Engineer: The target is a recombinase domain-containing protein from an Acidobacteriota bacterium: MAKIERIRETVEGLPDSPYLSKMAEAGWKLVAIEWQRAIESQVPPAGKLVEEVPFGLRVSEDCFHLEENPAELRVLTLMMEEIIRDRPLSEVAAALNEAGFRTRHGEPWGPIQVFNMLPRLIEVGPRIFSTADWEARRSQIYRAV

The starting minibinder is: SILMELERKVRRFIRRFGNSPIGIFLLIFFKKFVRFIRDNGDDEEFDDDHFDRVVEKWERAIDRLERYDEARERERRRRRRRR

Predicted starting complex, target first:
């Protein structure tokens, strides 16, 4: 497998075009931009930045890459289990709330939030459930179809 | 009509994968998606831009699921040949 080298730089202002061109000529690819701003609100709007990271992933402690977020993977797993059991999305949301899970914004889950997560569940499903897991759940899958 | 186009993409995917676990998985989740839209489509939270973004996410997710299945199938063939 090819190794990826990454650098993170602290800037005092916006980088100019000659700097960006120099990095590209050296073979670097721009893969992320991090913005920050000062706010005085007692509730920071961190959810906007968190929503850009796919649900189930988080920025690593060393800030160099994305890694799996175990707490969010448990949310995705519970959603998937309830949907396979042919639960309405409102009941899926209720199950998440009963288990103590909250959205990234700290709010209770609702059916719309689960609905919005459906394509993400398709993306991560194979990582959460192996082929053997699918076979073990065959009867539940049949009833849901 | 956007939903109908996504439904056609899902049907093409299902024809390729048949009754495989991945095909059945996609069908279950798509049925939940369509049912929710049908039951809640008049909700003010569903503007056209929001719906288009969700459909785009579905299209990307289907493409990734197909690539995952192809990689899994190649790995299975390699293991059987080594035996």
């Amino acid at each position: 497998m090819a190794k990826i080298e990454r650098i993170r730089e602290t800037v005092e202002g916006l980088p100019d075009s000659p700097y960006l061109s120099k990095m590209a000529e050296a073979g670097w690819k721009l893969v992320a931009i991090e913005w920050q701003r000062a706010i005085e609100s007692q509730v920071p709007p961190a959810g906007k930045l968190v929503e850009e990271v796919p649900f189930g992933l988080r920025v690593s402690e060393d800030c160099f890459h994305l890694e799996e977020n175990p707490a969010e993977l448990r949310v995705l797993t519970l959603m998937m289990e309830e949907i396979i059991r042919d639960r309405p999305l409102s009941e899926v949301a209720a199950a998440l709330n009963e288990a103590g899970f909250r959205t990234r914004h700290g709010e209770p889950w609702g059916p719309i939030q689960v609905f919005n997560m459906l394509p993400r569940l398709i993306e991560v499903g194979p990582r959460i459930f192996s082929t053997a897991d699918w076979e073990a759940r065959r009867s539940q899958i049949y009833r849901a179809v | 009509s956007i939903l109908m186009e996504l439904e056609r993409k899902v049907r093409r995917f299902i024809r390729r994968f048949g009754n495989s676990p991945i095909g059945i998985f996609l069908l279950i989740f798509f049925k939940k998606f369509v049912r929710f839209i049908r039951d809640n489509g008049d909700d003010e939270e569903f503007d056209d831009d929001h719906f288009d973004r969700v459909v785009e996410k579905w299209e990307r997710a289907i493409d990734r699921l197909e690539r995952y299945d192809e990689a899994r199938e190649r790995e299975r063939r390699r293991r059987r040949r080594r035996r």

Analyst: All structures and binding effects here come from computation, not measurement.

Engineer: Up, down, or flat: binding after the binder swaps P21K/K31L/K32I?

Analyst: Predicted far down. Binder Lys32 originally forms a salt bridge with target Asp86 and hydrogen-bonds to the target's Arg87 backbone; isoleucine's side chain can do neither. Binder Pro21 rests on target Trp134, and Lys31 grazes target Val145. The variant has no reliable pose, so blame is uncertain, and we keep the start.

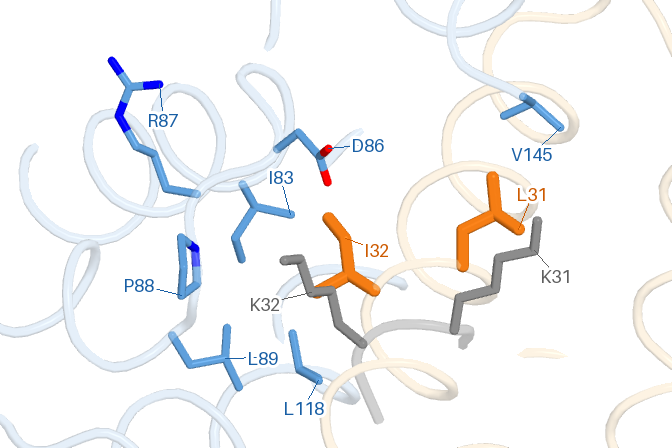
K32I and K31L near target Asp86, Arg87 and Val145, with old side chains gray, new ones orange and target residues blue. Only one of the repeated predictions is pictured each time, with dashes for its possible hydrogen bonds; the description keeps to bonds found in a majority of the models.

Engineer: Which direction does binding move with H50D/L65K?

Analyst: Sharply downward in the prediction, with no dependable pose. Binder His50 normally hydrogen-bonds to target Asn116, and Leu65 leans on target Pro126. Adding charge at these third-helix sites may be costly.

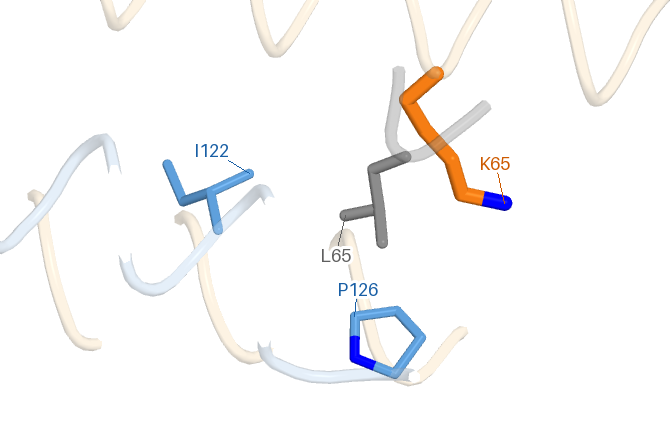
L65K beside target Ile122 and Pro126.

Engineer: Would adopting H50N/A61D improve our hit?

Analyst: No, it's a large predicted setback, and the pose is unresolved. Binder Ala61 sits against target Pro119 and Ile122, where aspartate would probably bury a charge. Replacing binder His50 may hurt too.

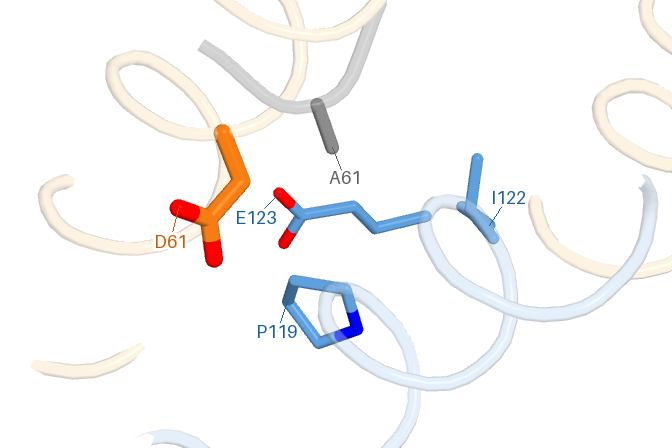
A61D beside target Pro119, Ile122 and Glu123.

Engineer: Should I prioritize F46V/L65F?

Analyst: No, predicted binding falls steeply. In the binder's loop, Phe46 touches target Phe115, whereas valine meets target Ile112. Binder Phe65 still reaches target Pro126, and Phe51 picks up target Phe115, but the second helix loses target Met80 and Val145, suggesting a disturbed fit.

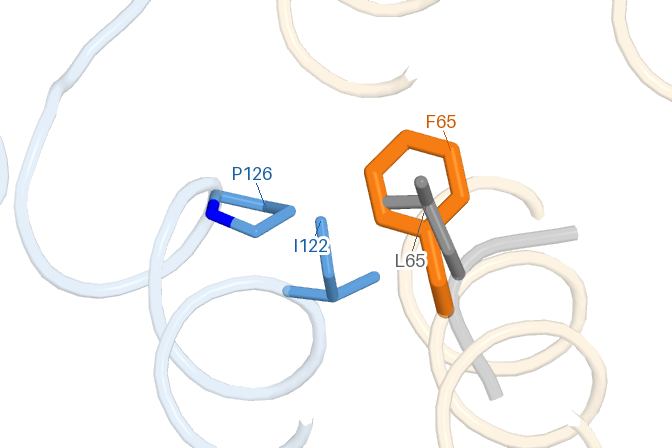
L65F near target Ile122 and Pro126.

Engineer: If the best design so far acquires V54F/A61I, where does binding go?

Analyst: Far downward, the prediction says. Binder Val54 lies against target Phe115, and Ala61 against target Pro119 and Ile122. Enlarging both may crowd the third helix, though there is no trustworthy pose to check.

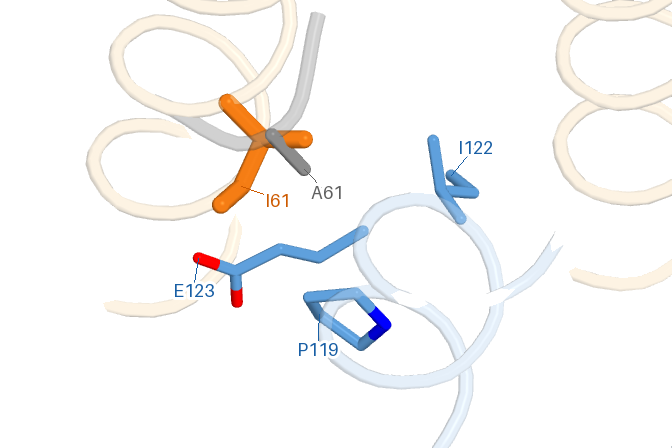
A61I with target Pro119, Ile122 and Glu123.

Engineer: Say whether P21W/A61M raises binding.

Analyst: It doesn't; predicted binding drops greatly. Binder Trp21 adds target Pro126 to proline's contact, and Met61 adds target Glu123 to alanine's. But binder Leu65 and Tyr68 both lose that target proline, so the extra bulk may displace existing packing.

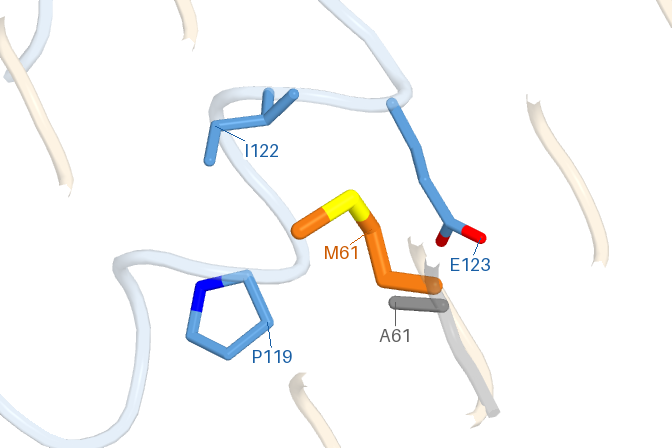
A61M near target Pro119, Ile122 and Glu123, with the old binder overlaid on the new pose.

Engineer: Up, down, or flat after R72N/R76E?

Analyst: Predicted roughly flat, so the start stays. Both binder arginines only skim target Thr131, and their replacements make no lasting contact. These positions seem peripheral.

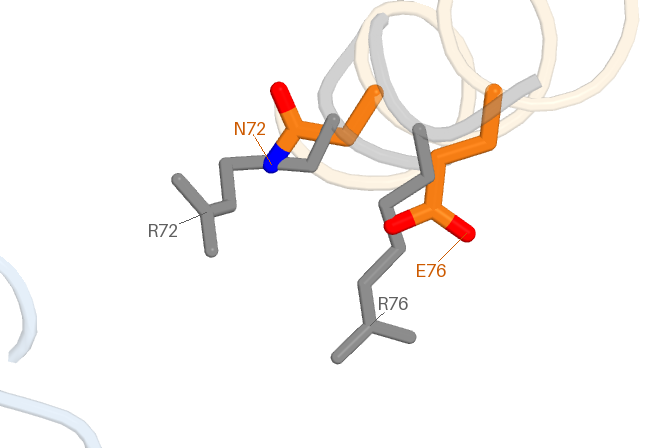
R72N and R76E, with the old binder overlaid on the new pose and no target residue close enough to draw.

Engineer: Which way does binding move with I24L/K31W/L65M?

Analyst: Far downward, as computed. Binder Leu24 keeps isoleucine's contact with target Ile141, Trp31 loses lysine's faint touch on target Val145, and position 65 moves from target Pro126 to Ile122. These modest changes don't explain such a drop.

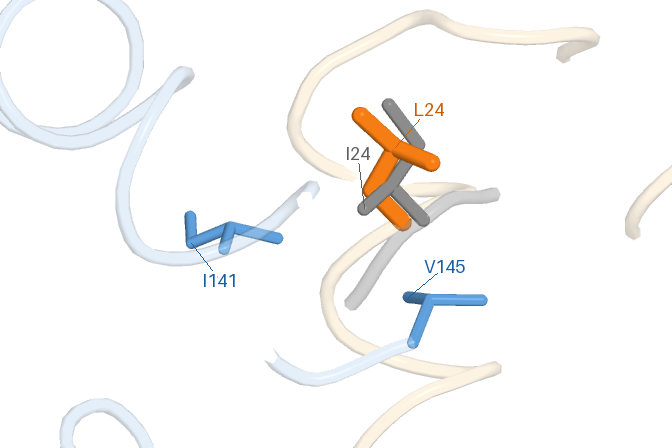
I24L beside target Ile141 and Val145.

Engineer: Would switching to F25Y/L26V/F36L improve our hit?

Analyst: No, a major setback is predicted, without a settled pose. Binder Phe25 nestles among target Met80, Ile122, Gly125 and Trp134, Leu26 touches target Ile122, and Phe36 covers the patch around target Phe115. Burying a hydroxyl or shrinking either other side chain could weaken that nonpolar packing.

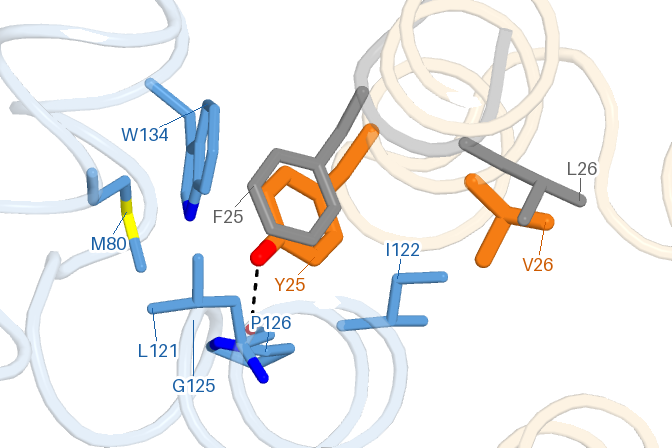
F25Y and L26V among target Met80, Ile122, Gly125 and Trp134.

Engineer: Does L27F/E45Y/F46W deserve priority?

Analyst: No, expected binding falls. Binder Phe27 and Tyr45 turn glancing contacts with target Val145 and Ile112 into packing, and Trp46 retains target Phe115. Yet binder Ile28 loses target Val145, and Phe33 loses target Leu118. Bulk at the rim may loosen the centre.

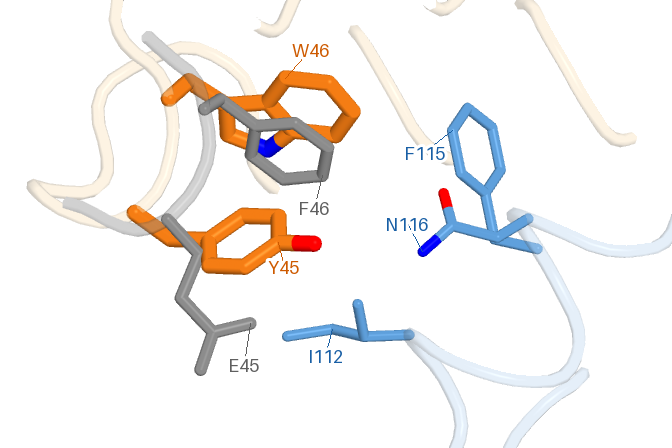
E45Y and F46W near target Ile112, Phe115 and Asn116.

Engineer: Suppose the binder acquires F25V/I28Y/L65M. Where does binding move?

Analyst: Downward, by the prediction. Binder Val25 touches target Trp134 and Ile141 but gives up phenylalanine's reach to target Met80, Ile122 and Gly125. Binder Tyr28 trades target Ala144 and Val145 for hydrogen bonds to target Asp86 and the Ile83 backbone, while binder Met65 shifts to target Ile122. The new bonds apparently don't repay the lost packing.

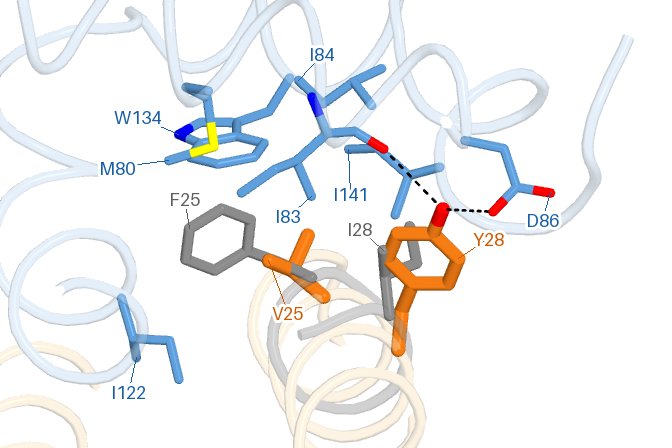
I28Y and F25V among target Met80, Ile83, Asp86, Trp134 and Ile141.

Engineer: Say whether F29Y/K32N/A61K raises binding.

Analyst: It doesn't; modelled binding is much lower, and no clear pose emerges. Binder Phe29 occupies a greasy pocket of target Met80, Ile83, Leu118, Leu121 and Ile122, probably a poor home for a hydroxyl. The other swaps remove the binder's Lys32 salt bridge and put a long, charged chain at 61.

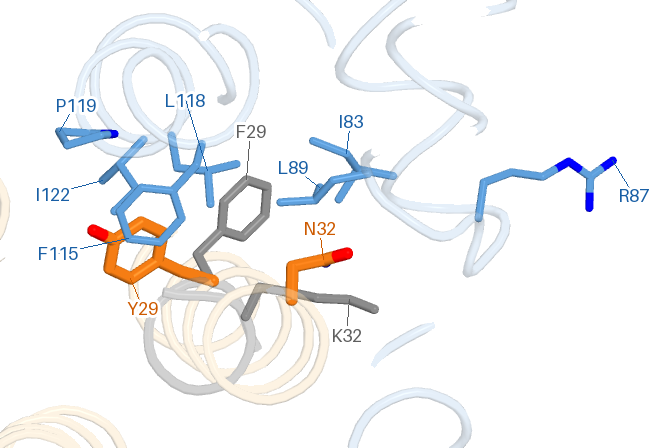
F29Y and K32N near target Ile83, Arg87, Leu118 and Ile122.

Engineer: Up, down, or flat with F36L/A61G?

Analyst: Predicted far down, with the placement uncertain. Binder Phe36 spans target Leu89, Pro111, Ile112 and Phe115, which leucine may cover poorly. Glycine at 61 removes a packing methyl and tends to destabilize helices. The start remains the best design so far.

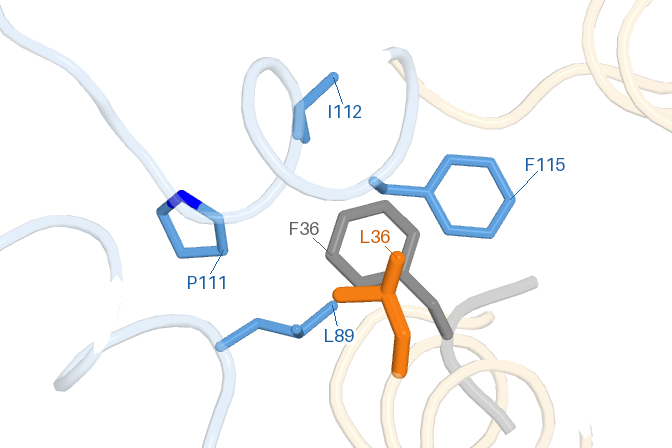
F36L with target Leu89, Pro111, Ile112 and Phe115.

Engineer: Which direction does binding take with I28L/F29L?

Analyst: Upward in the prediction, so both swaps carry forward. Binder Leu28 keeps target Ala144 and exchanges target Ile141 and Val145 for Ile83. Binder Leu29 retains target Ile83, Leu121 and Ile122 from the ring's pocket. Elsewhere, binder Asn19 and Pro21 gain target Arg138, and Ile22 gains target Trp134. The pair may let the second helix seat better.

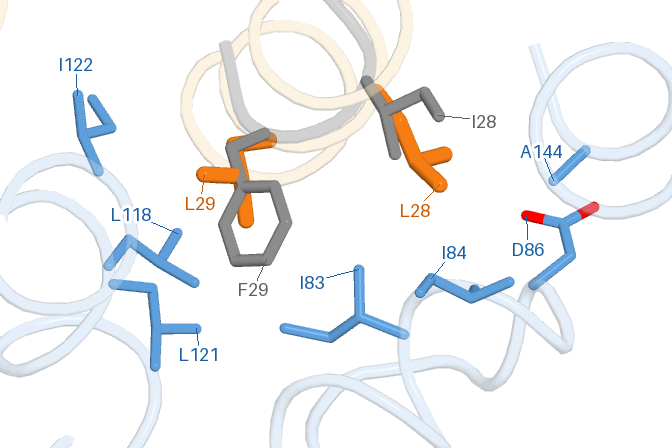
F29L and I28L among target Ile83, Leu121, Ile122 and Ala144.

Engineer: Would adding F25M/F46L improve our hit?

Analyst: Yes, a predicted improvement, and it becomes the best design so far. Binder Met25 keeps phenylalanine's contacts with target Met80 and Trp134, leaves target Ile84, and reaches target Ile122, Gly125 and Pro126. A long, flexible chain may follow this surface better. Binder Leu46 holds target Phe115 but releases Ile112. Either swap could be responsible.

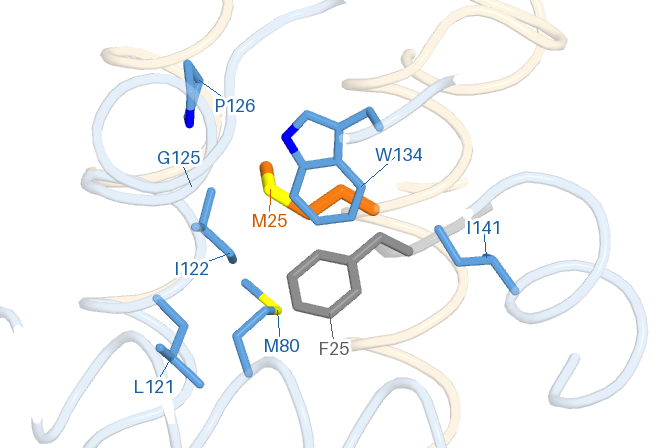
F25M among target Met80, Ile122, Gly125, Pro126 and Trp134.

Engineer: Should I prioritize I22F/I24L/F51L on top of that?

Analyst: Yes, predicted binding rises, and all three are kept. Binder Ile22 only brushes target Pro126, whereas phenylalanine lies against both target Pro126 and Trp134, plausibly a good ring-to-ring fit. Binder Leu24 keeps target Tyr142 but loses Ile141, and binder position 51, previously out of contact, just reaches target Phe115. I24L also appears in an earlier losing trial, so its own contribution is unclear.

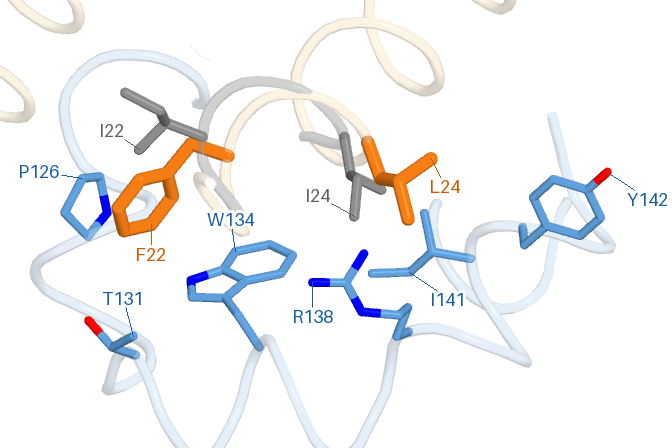
I24L and I22F near target Pro126, Trp134, Ile141 and Tyr142.

Engineer: If that design acquires L29V/A61L/R64A, which way does binding move?

Analyst: Downward, as modelled, so these swaps are dropped. Binder Ala64 loses arginine's salt bridge to target Glu123. Binder Val29 touches target Leu118 and Ile122 but no longer target Met80, Ile83 or Leu121, while Leu61 keeps alanine's partners. The missing charge pair and an underfilled pocket are both plausible causes.

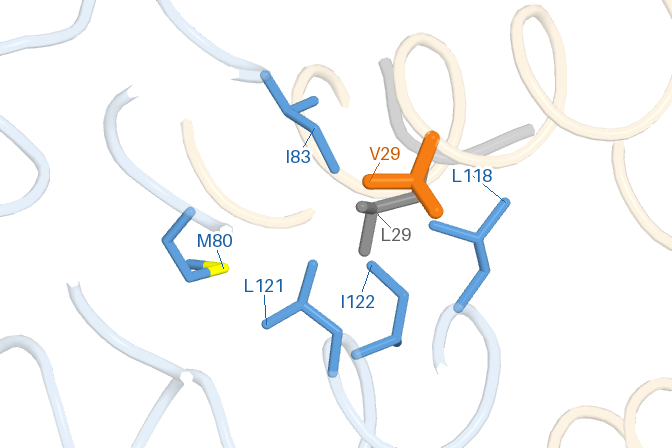
L29V among target Met80, Ile83, Leu118, Leu121 and Ile122.

Engineer: Say whether G23A/R76E raises binding.

Analyst: It doesn't; predicted binding is about level, and neither swap is kept. Neither position holds the target before or after. Binder Lys32 gains target Ile83 and Glu45 gains target Ile112, without evident benefit.

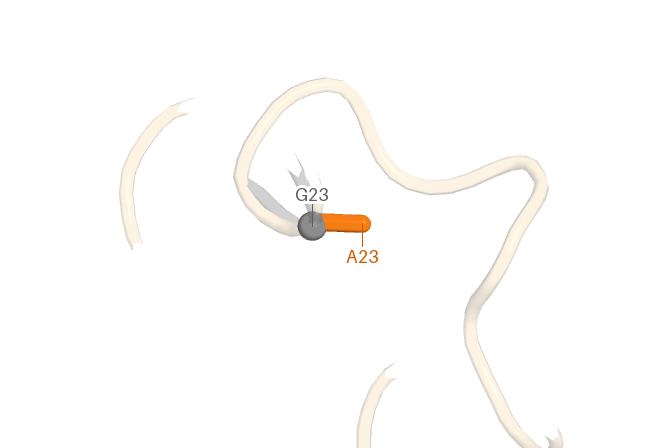
G23A, with no target residue near enough to draw.

Engineer: Which design is best overall?

Analyst: The one carrying I22F/I24L/F25M/I28L/F29L/F46L/F51L, predicted to bind far better than the start, with a confidently modelled interface: SILMELERKVRRFIRRFGNSPFGLMLLLLFKKFVRFIRDNGDDEELDDDHLDRVVEKWERAIDRLERYDEARERERRRRRRRR

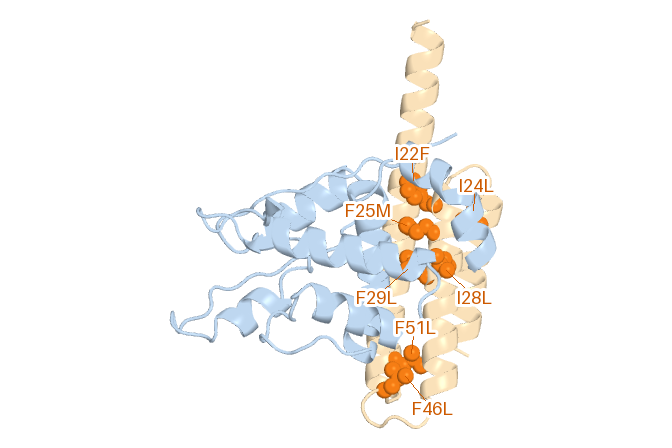
The final complex, with the target pale blue, the binder pale orange and side chains that differ from the start as orange spheres.

Engineer: What does this target want from a binder?

Analyst: The predictions favor a fitted nonpolar face. On the binder's second helix, that means flexible Met25 and medium-sized Leu28 and Leu29 around target Met80, Ile83 and Ile122. Aromatic rings flank them, Phe22 on target Pro126 and Trp134, and Phe33 and Phe36 on target Phe115, which the loop's Leu46 also touches. On the third helix, Trp58, small Ala61 and Leu65 cover target Pro119, Ile122 and Pro126.

They also favor keeping the binder's polar anchors: Lys32 for target Asp86, Arg64 for target Glu123, and His50 for target Asn116. They disfavor charges or hydroxyls in the greasy patches, valine at 25 or 29, shrinking Phe36, and replacing Ala61 or Leu65. Every trial combines swaps, so each single-position preference remains an inference.